# Designing a minibinder against the protease Prp

Our target is the ribosomal processing cysteine protease Prp, from the Terrabacteria group.

Target sequence: MIKYKVTKCDDEYKIEVKGHANQNPYGSDIVCASVSTALIMTYNLLERLNLFRCNITAPVCEEGLFSLNMKLSDNTLKEILNNLSDSLDMLASAYPKYIKSEK

Starting binder: HISSDDDADDDLVEALFKILQKYFDLLEKLEDNGADQDKLEEAVVSFNKVLIEVIRKLRPSARKEFKEQAKYVFKKRKGSRLAKLFIEVIEEA

Folding the sequences together gives this model.
């Protein structure tokens, strides 16, 4: 089971993505690959656009753990992070057995 | 149950494709809003190795279907340089 938690306020965005379904049926590999694609593309955009300058804490991008905590001082940053949240929400709605939003 | 492997391949192709489309649409939005084109292209290029590895983990029939569908959709984009970069990565995989 992949679990993610998004905490937003006017000037902060925090996301943590935990878990892995690496031993499960091929369907869980689909969800893992899709989540990894979203996380890595988001990470690459933030890096290349120099948006990690807005970090509150150091980003984590490891197998089974992804974590960002950022100050929302830039509209481009907001667009990228909202797209990540929306992508994970889409996957959780489509594949609730494999990925779930934590409140 | 026997048909579940074929259904899982179709689902895998669909899920990966939807995520890539969503990120491509984001890139177009950022481009339209004045984001640095060279940096957007660098982000796509630095993703290449990861995307290639994800595509190569697909079963051969699913990989072929994903590559064909992705090339079809990205070639329909309005001469976008970002779309060209995705097509090049997909062909390399």
């Amino acid at each position: 089971m992949i679990k993610y938690k998004v905490t937003k306020c006017d000037d902060e965005y925090k996301i943590e993505v935990k878990g892995h379904a690496n031993q499960n049926p091929y369907g869980s590999d689909i969800v893992c690959a899709s989540v990894s694609t979203a996380l890595i593309m988001t990470y690459n955009l933030l890096e290349r656009l120099n948006l990690f300058r807005c970090n509150i804490t150091a980003p984590v991008c490891e197998e089974g753990l992804f974590s960002l905590n950022m100050k929302l001082s830039d509209n481009t940053l907001k667009e990228i992070l909202n797209n990540l949240s929306d992508s994970l929400d889409m996957l959780a709605s489509a594949y609730p057995k494999y990925i779930k939003s934590e409140k | 149950h026997i048909s579940s492997d074929d259904d899982a391949d179709d689902d895998l192709v669909e899920a990966l494709f939807k995520i890539l489309q969503k990120y491509f649409d984001l890139l177009e939005k950022l481009e339209d809003n004045g984001a640095d084109q060279d940096k957007l292209e660098e982000a796509v290029v630095s993703f290449n190795k990861v995307l290639i590895e994800v595509i190569r983990k697909l079963r051969p029939s699913a990989r072929k279907e994903f590559k064909e569908q992705a090339k079809y959709v990205f070639k329909k984009r309005k001469g976008s340089r970002l779309a060209k970069l995705f097509i090049e990565v997909i062909e390399e995989a």

Every structure and outcome here is computed, and none has been confirmed by experiment.

## Around the target's Arg48 and Ser34

We begin with Ser46Asp, in the binder's helix 2, where serine only grazes the target's Asn44 and Arg48. Relative to the starting design, predicted binding improves. The aspartate rests against Asn44 and forms a salt bridge with Arg48, so complementary charge probably explains the gain. This variant becomes the incumbent, our best design so far.

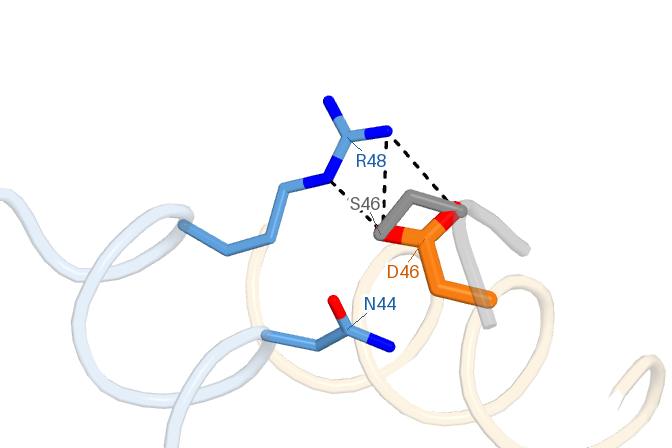
Ser46Asp beside the target's Asn44 and Arg48, with the old side chain gray, the new one orange and target residues blue. Only one of the repeated predictions is pictured each time, with dashes for its possible hydrogen bonds; the text follows the consensus of the predictions, so the two can differ.

Phe24Val changes a helix 1 residue with no lasting target contact. The variant is predicted to bind about as well as the incumbent. Valine doesn't engage the target either, although the binder's Leu58 now meets the target's Ile30. As with every tie, the incumbent stays.

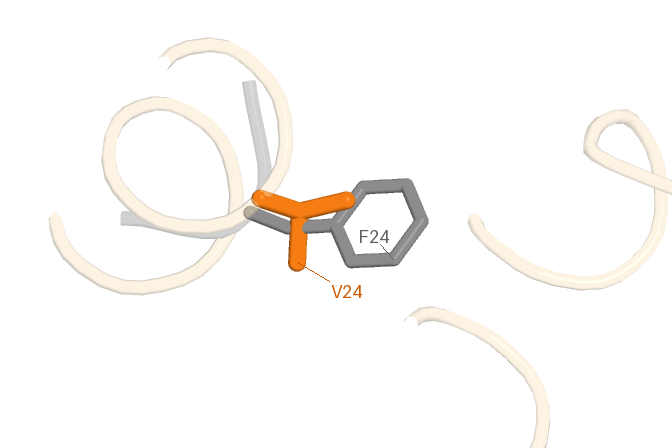
Phe24Val, with no target residue near enough to draw.

Also in helix 1, Leu16Phe replaces a leucine lying against the target's Ser34. The variant ties on predicted affinity. The ring reaches Thr37 as well, but extra bulk against these small polar residues seems to buy little.

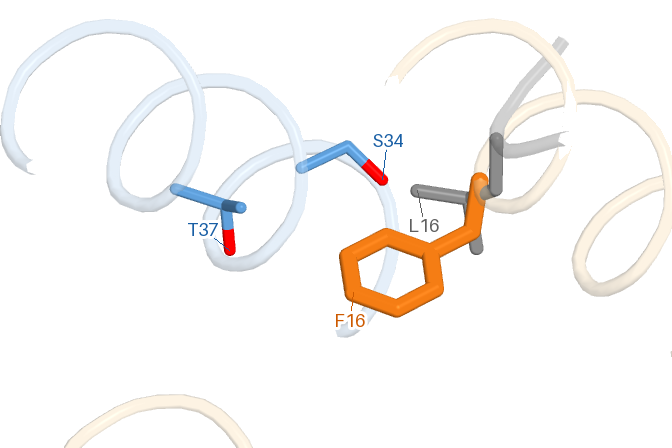
Leu16Phe with the target's Ser34 and Thr37.

Ala8Ser/Leu27Ile alters two helix 1 residues: Ala8 makes a backbone hydrogen bond to the target's Tyr95, and Leu27 touches the target's Leu45. We'd expect binding on par with the incumbent's. Both contacts fade, and the binder's Leu12 loses its backbone bond to Tyr95, which suggests these interactions are fairly dispensable.

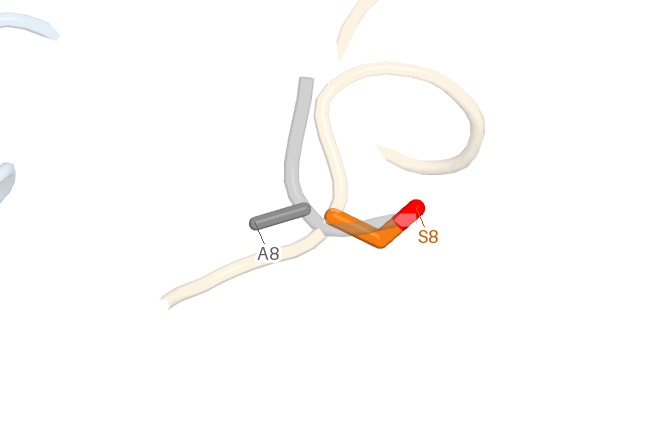
Ala8Ser, with no target residue within drawing range.

Now take Ile19Met/Lys57Glu. Ile19, in helix 1, sits against the target's Met41, Ser87, Met90 and Leu91, while Lys57, in helix 2, meets its Ile30 and Ala33. Predicted binding is essentially unchanged. Methionine keeps Met90 and Leu91 and trades the others for Thr37 and Ala38, and the glutamate hydrogen-bonds to the target's Ser28. The exchanges may simply balance.

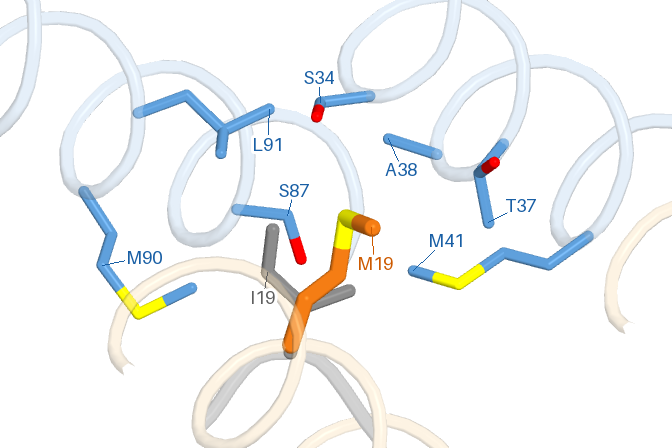
Ile19Met among the target's Thr37, Ala38, Met41, Met90 and Leu91.

In Leu16Asn/Glu42Lys, the leucine is again the one at the target's Ser34, and the helix 2 glutamate has a salt bridge with the target's Arg48. This variant is expected to bind about as avidly as the incumbent. Asparagine hydrogen-bonds to Ser34, and lysine stays against Arg48 without the bridge. A new bridge, from the binder's Lys57 to the target's Asp29, may compensate.

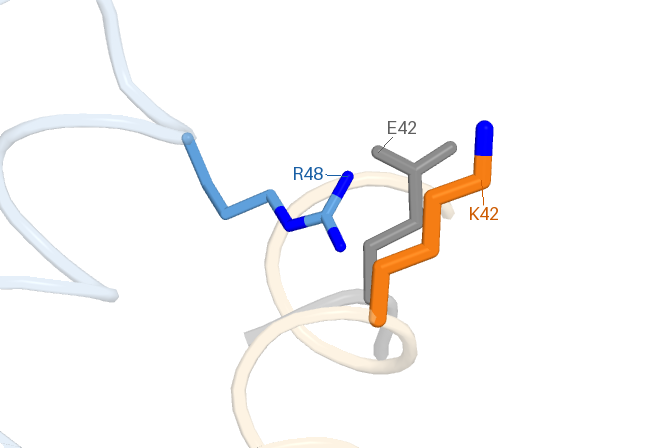
Glu42Lys next to the target's Arg48.

Ala15Gly removes a helix 1 methyl group that brushes the target's Met90, Leu91 and Ala94. Against the incumbent, the prediction is a tie. Glycine only skims the target's Ser34 and Tyr95, and contacts elsewhere reshuffle. Presumably the alanine contributes little to begin with.

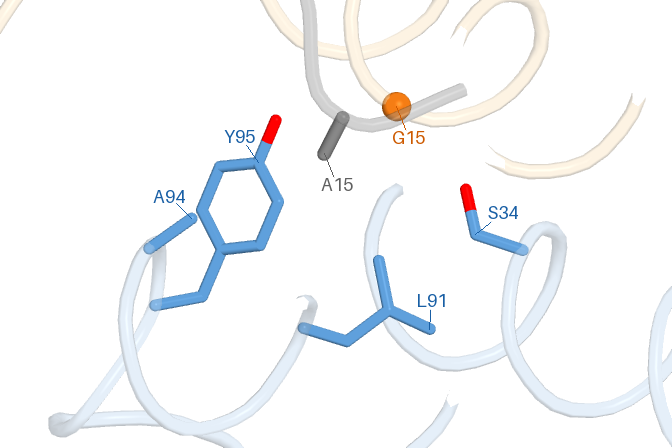
Ala15Gly near the target's Ser34, Leu91, Ala94 and Tyr95.

## Along the target helix bearing Glu79 and Asp86

Asn33Glu changes a residue late in helix 1 that has no persistent partner on the target. We'd expect affinity to match the incumbent's. The new negative charge lies near the target's Glu79, but perhaps solvent screens the repulsion at this edge.

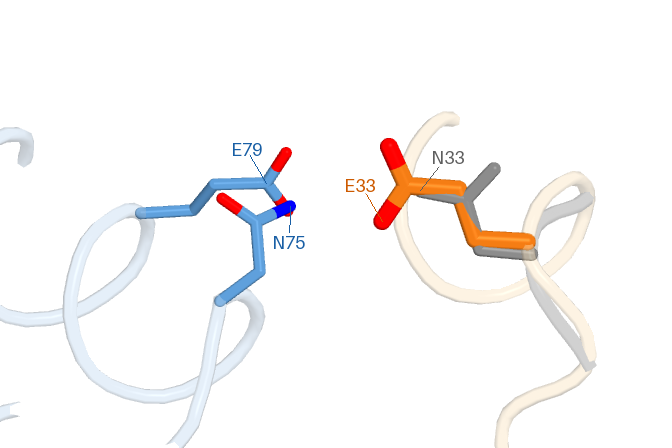
Asn33Glu with the target's Asn75 and Glu79.

Leu26Lys replaces a helix 1 leucine nestled against the target's Glu79, Ile80 and Asn83. Predicted binding deteriorates sharply. The complex can no longer be modelled reliably, so we have no new contacts to read. The likely problem is putting a charge where a nonpolar side chain is sheltered, a cost that nearby Glu79 apparently cannot repay.

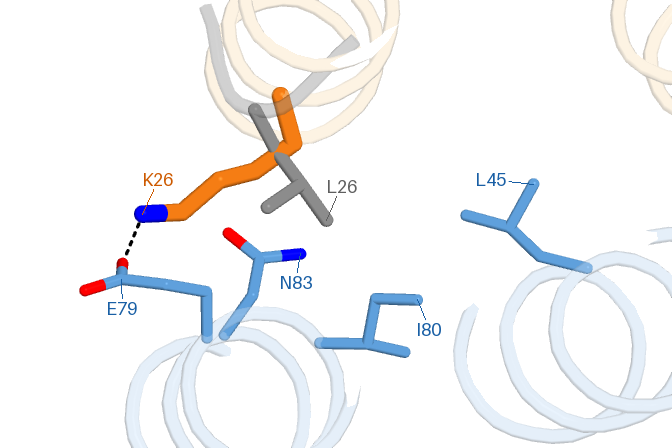
Leu26Lys among the target's Leu45, Glu79, Ile80 and Asn83.

Tyr23Phe/Lys29Pro stays in helix 1, where Tyr23 leans on the target's Met41 and Lys29 forms a salt bridge with its Glu79. The variant is predicted to bind less avidly than the incumbent. Phenylalanine keeps Met41, but proline loses Glu79, and the binder's Leu30 comes away from the target's Ile80. Proline may distort the helix, though we cannot separate that from the loss of the tyrosine hydroxyl.

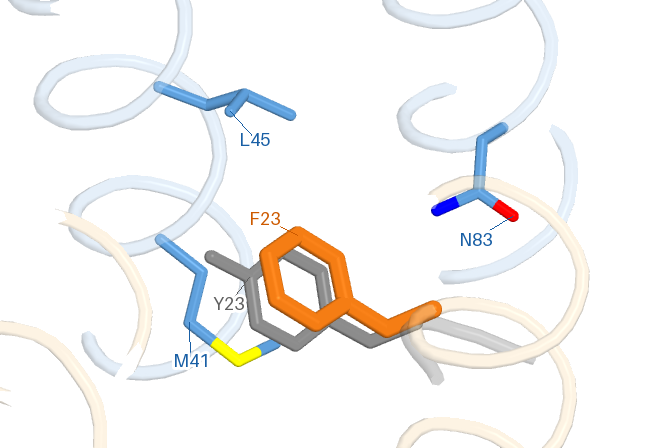
Tyr23Phe with the target's Met41, Leu45 and Asn83.

Lys22His/Tyr23Trp changes that same tyrosine and its neighbor, a lysine that touches the target's Met90 and forms a salt bridge with its Asp86. The variant ties with the incumbent on computed affinity. Histidine keeps only Met90, while tryptophan spans the target's Met41 and Leu45. The larger ring may offset the lost bridge, or neither may matter much.

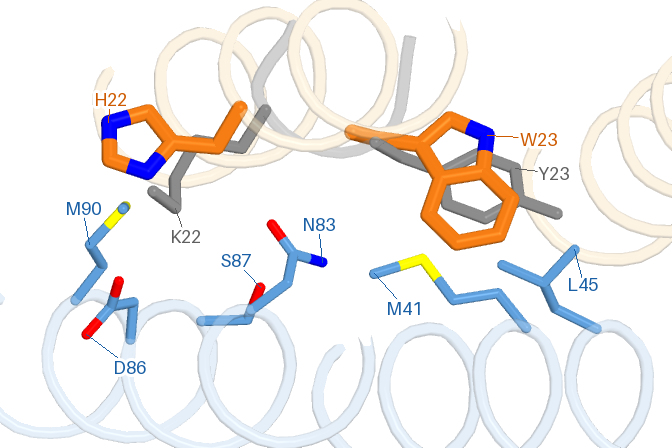
Lys22His/Tyr23Trp with the target's Met41, Leu45, Asp86 and Met90.

## The connecting loop and the outer helices

Ala35Val/Glu41Asp changes a residue in the loop after helix 1 and another in helix 2, neither in regular contact with the target. We'd expect stronger binding than the incumbent's. Valine now meets the target's Leu49, while the aspartate stays clear. The binder's Leu40 gives up Leu49, and its Lys22 loses the bridge to Asp86. The new hydrophobic contact is a plausible cause of the gain, but neither mutation is tested alone. Both go forward in the new incumbent.

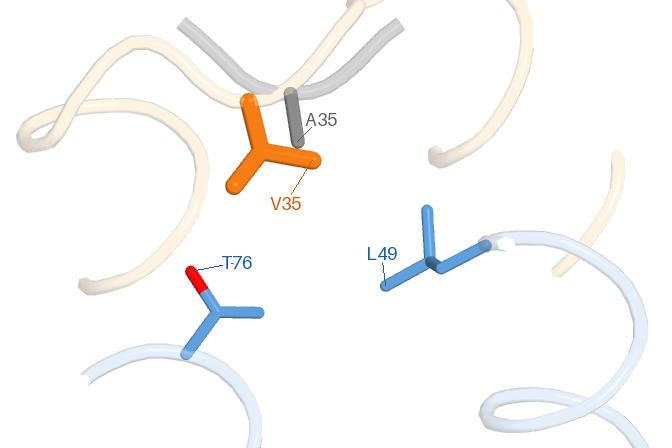
Ala35Val near the target's Leu49 and Thr76.

Tyr72Arg/Leu82Gln lies in the binder's helices 3 and 4, where neither residue holds on to the target. Relative to the incumbent, predicted binding deteriorates. The new side chains also stay off the interface, and the small contact shifts elsewhere don't explain the result. Losing hydrophobic residues might unsettle the binder's own fold.

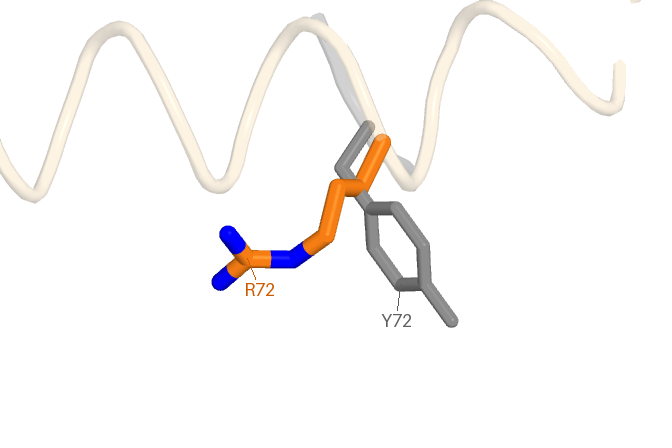
Tyr72Arg, too far from the target for any of its residues to appear.

## Helix 1 opposite the target's Met90 and Leu91

Lys22Arg replaces a lysine that now lies along the target's Asp86, Ser87 and Met90. The variant is predicted to bind about as well as the incumbent. Arginine retains only Ser87. Together with the histidine variant, this suggests a forgiving position.

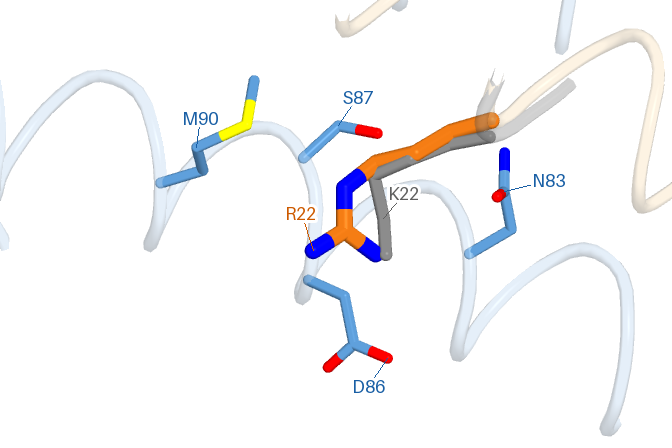
Lys22Arg with the target's Asn83, Asp86, Ser87 and Met90.

Ala15Leu changes an alanine that, in this incumbent, touches the target's Tyr95. The variant wins on predicted affinity. Leucine reaches the target's Ile30, Ser34, Leu91 and Tyr95, and the binder's Tyr23 gains a hydrogen bond to the backbone of the target's Ala38. Leucine probably fills a largely hydrophobic hollow that alanine and glycine both leave open. This is our new incumbent.

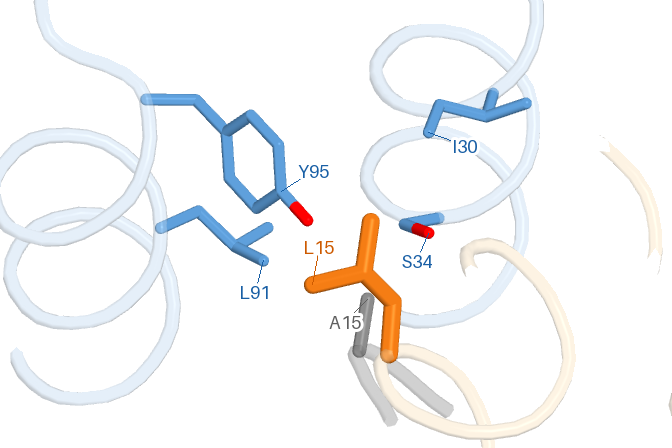
Ala15Leu among the target's Ile30, Ser34, Leu91 and Tyr95.

In Ile19Val/Lys29Asp, the isoleucine now sits against the target's Ser34 and Ala38, and the lysine still pairs with its Glu79. We'd expect weaker binding than the incumbent's. Valine contacts Met90 and Leu91 instead, and the binder's Leu15 slips off Ile30 and Ser34. Aspartate, meanwhile, puts a like charge beside Glu79. Looser packing, repulsion or both could be responsible.

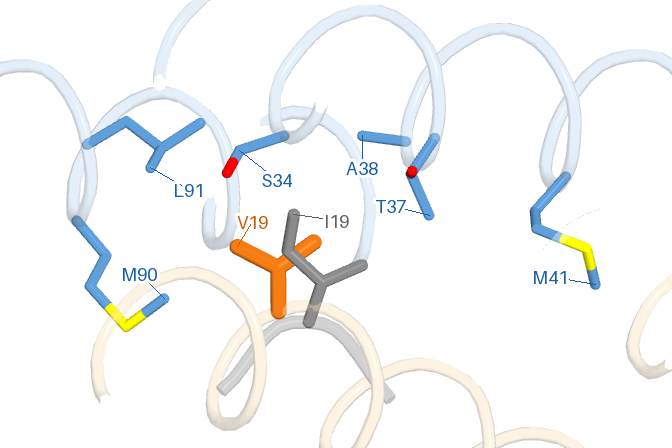
Ile19Val with the target's Ser34, Ala38, Met90 and Leu91.

## The interface as a whole

The best design carries Ala15Leu/Ala35Val/Glu41Asp/Ser46Asp. Its interface is modelled with confidence, and it is predicted to bind far better than the starting design.

Final binder: HISSDDDADDDLVELLFKILQKYFDLLEKLEDNGVDQDKLDEAVVDFNKVLIEVIRKLRPSARKEFKEQAKYVFKKRKGSRLAKLFIEVIEEA

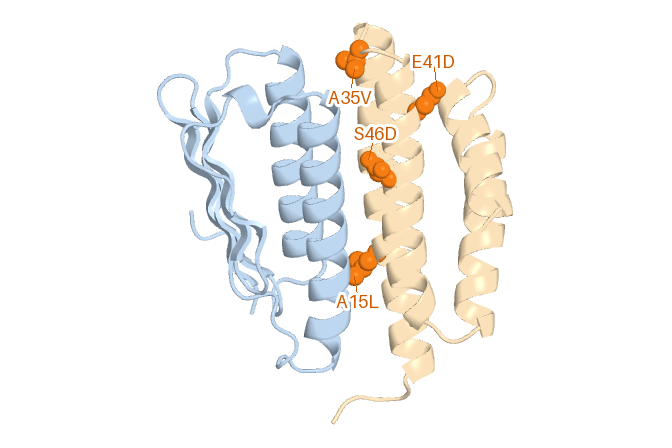
The final complex, with the target pale blue, the binder pale orange and the mutated side chains as orange spheres.

So what does Prp want? The predictions favor a largely hydrophobic face on the binder's helix 1. Leu15 fills the space by the target's Ile30, Leu91 and Tyr95, and Leu26 covers its Leu45 and Ile80. Between them sit a sizable nonpolar residue at position 19 and an aromatic at 23, where tyrosine also hydrogen-bonds to the target's Ala38 and Thr42. Valine at 35 appears to extend this face to the target's Leu49. From helix 2, Phe47, Val50 and Leu51 cover the target's Thr37, Ile40 and Met41, though no variant tests them.

At the edges, the predictions favor complementary charge: aspartate at binder position 46 for the target's Arg48, and probably lysine at 29 for its Glu79. Binder positions 16 and 22 look tolerant. Above all, avoid lysine at 26. On the less certain evidence of paired mutations, also avoid proline or an acid at 29, a smaller side chain at 19, and polar replacements for the binder's Tyr72 and Leu82.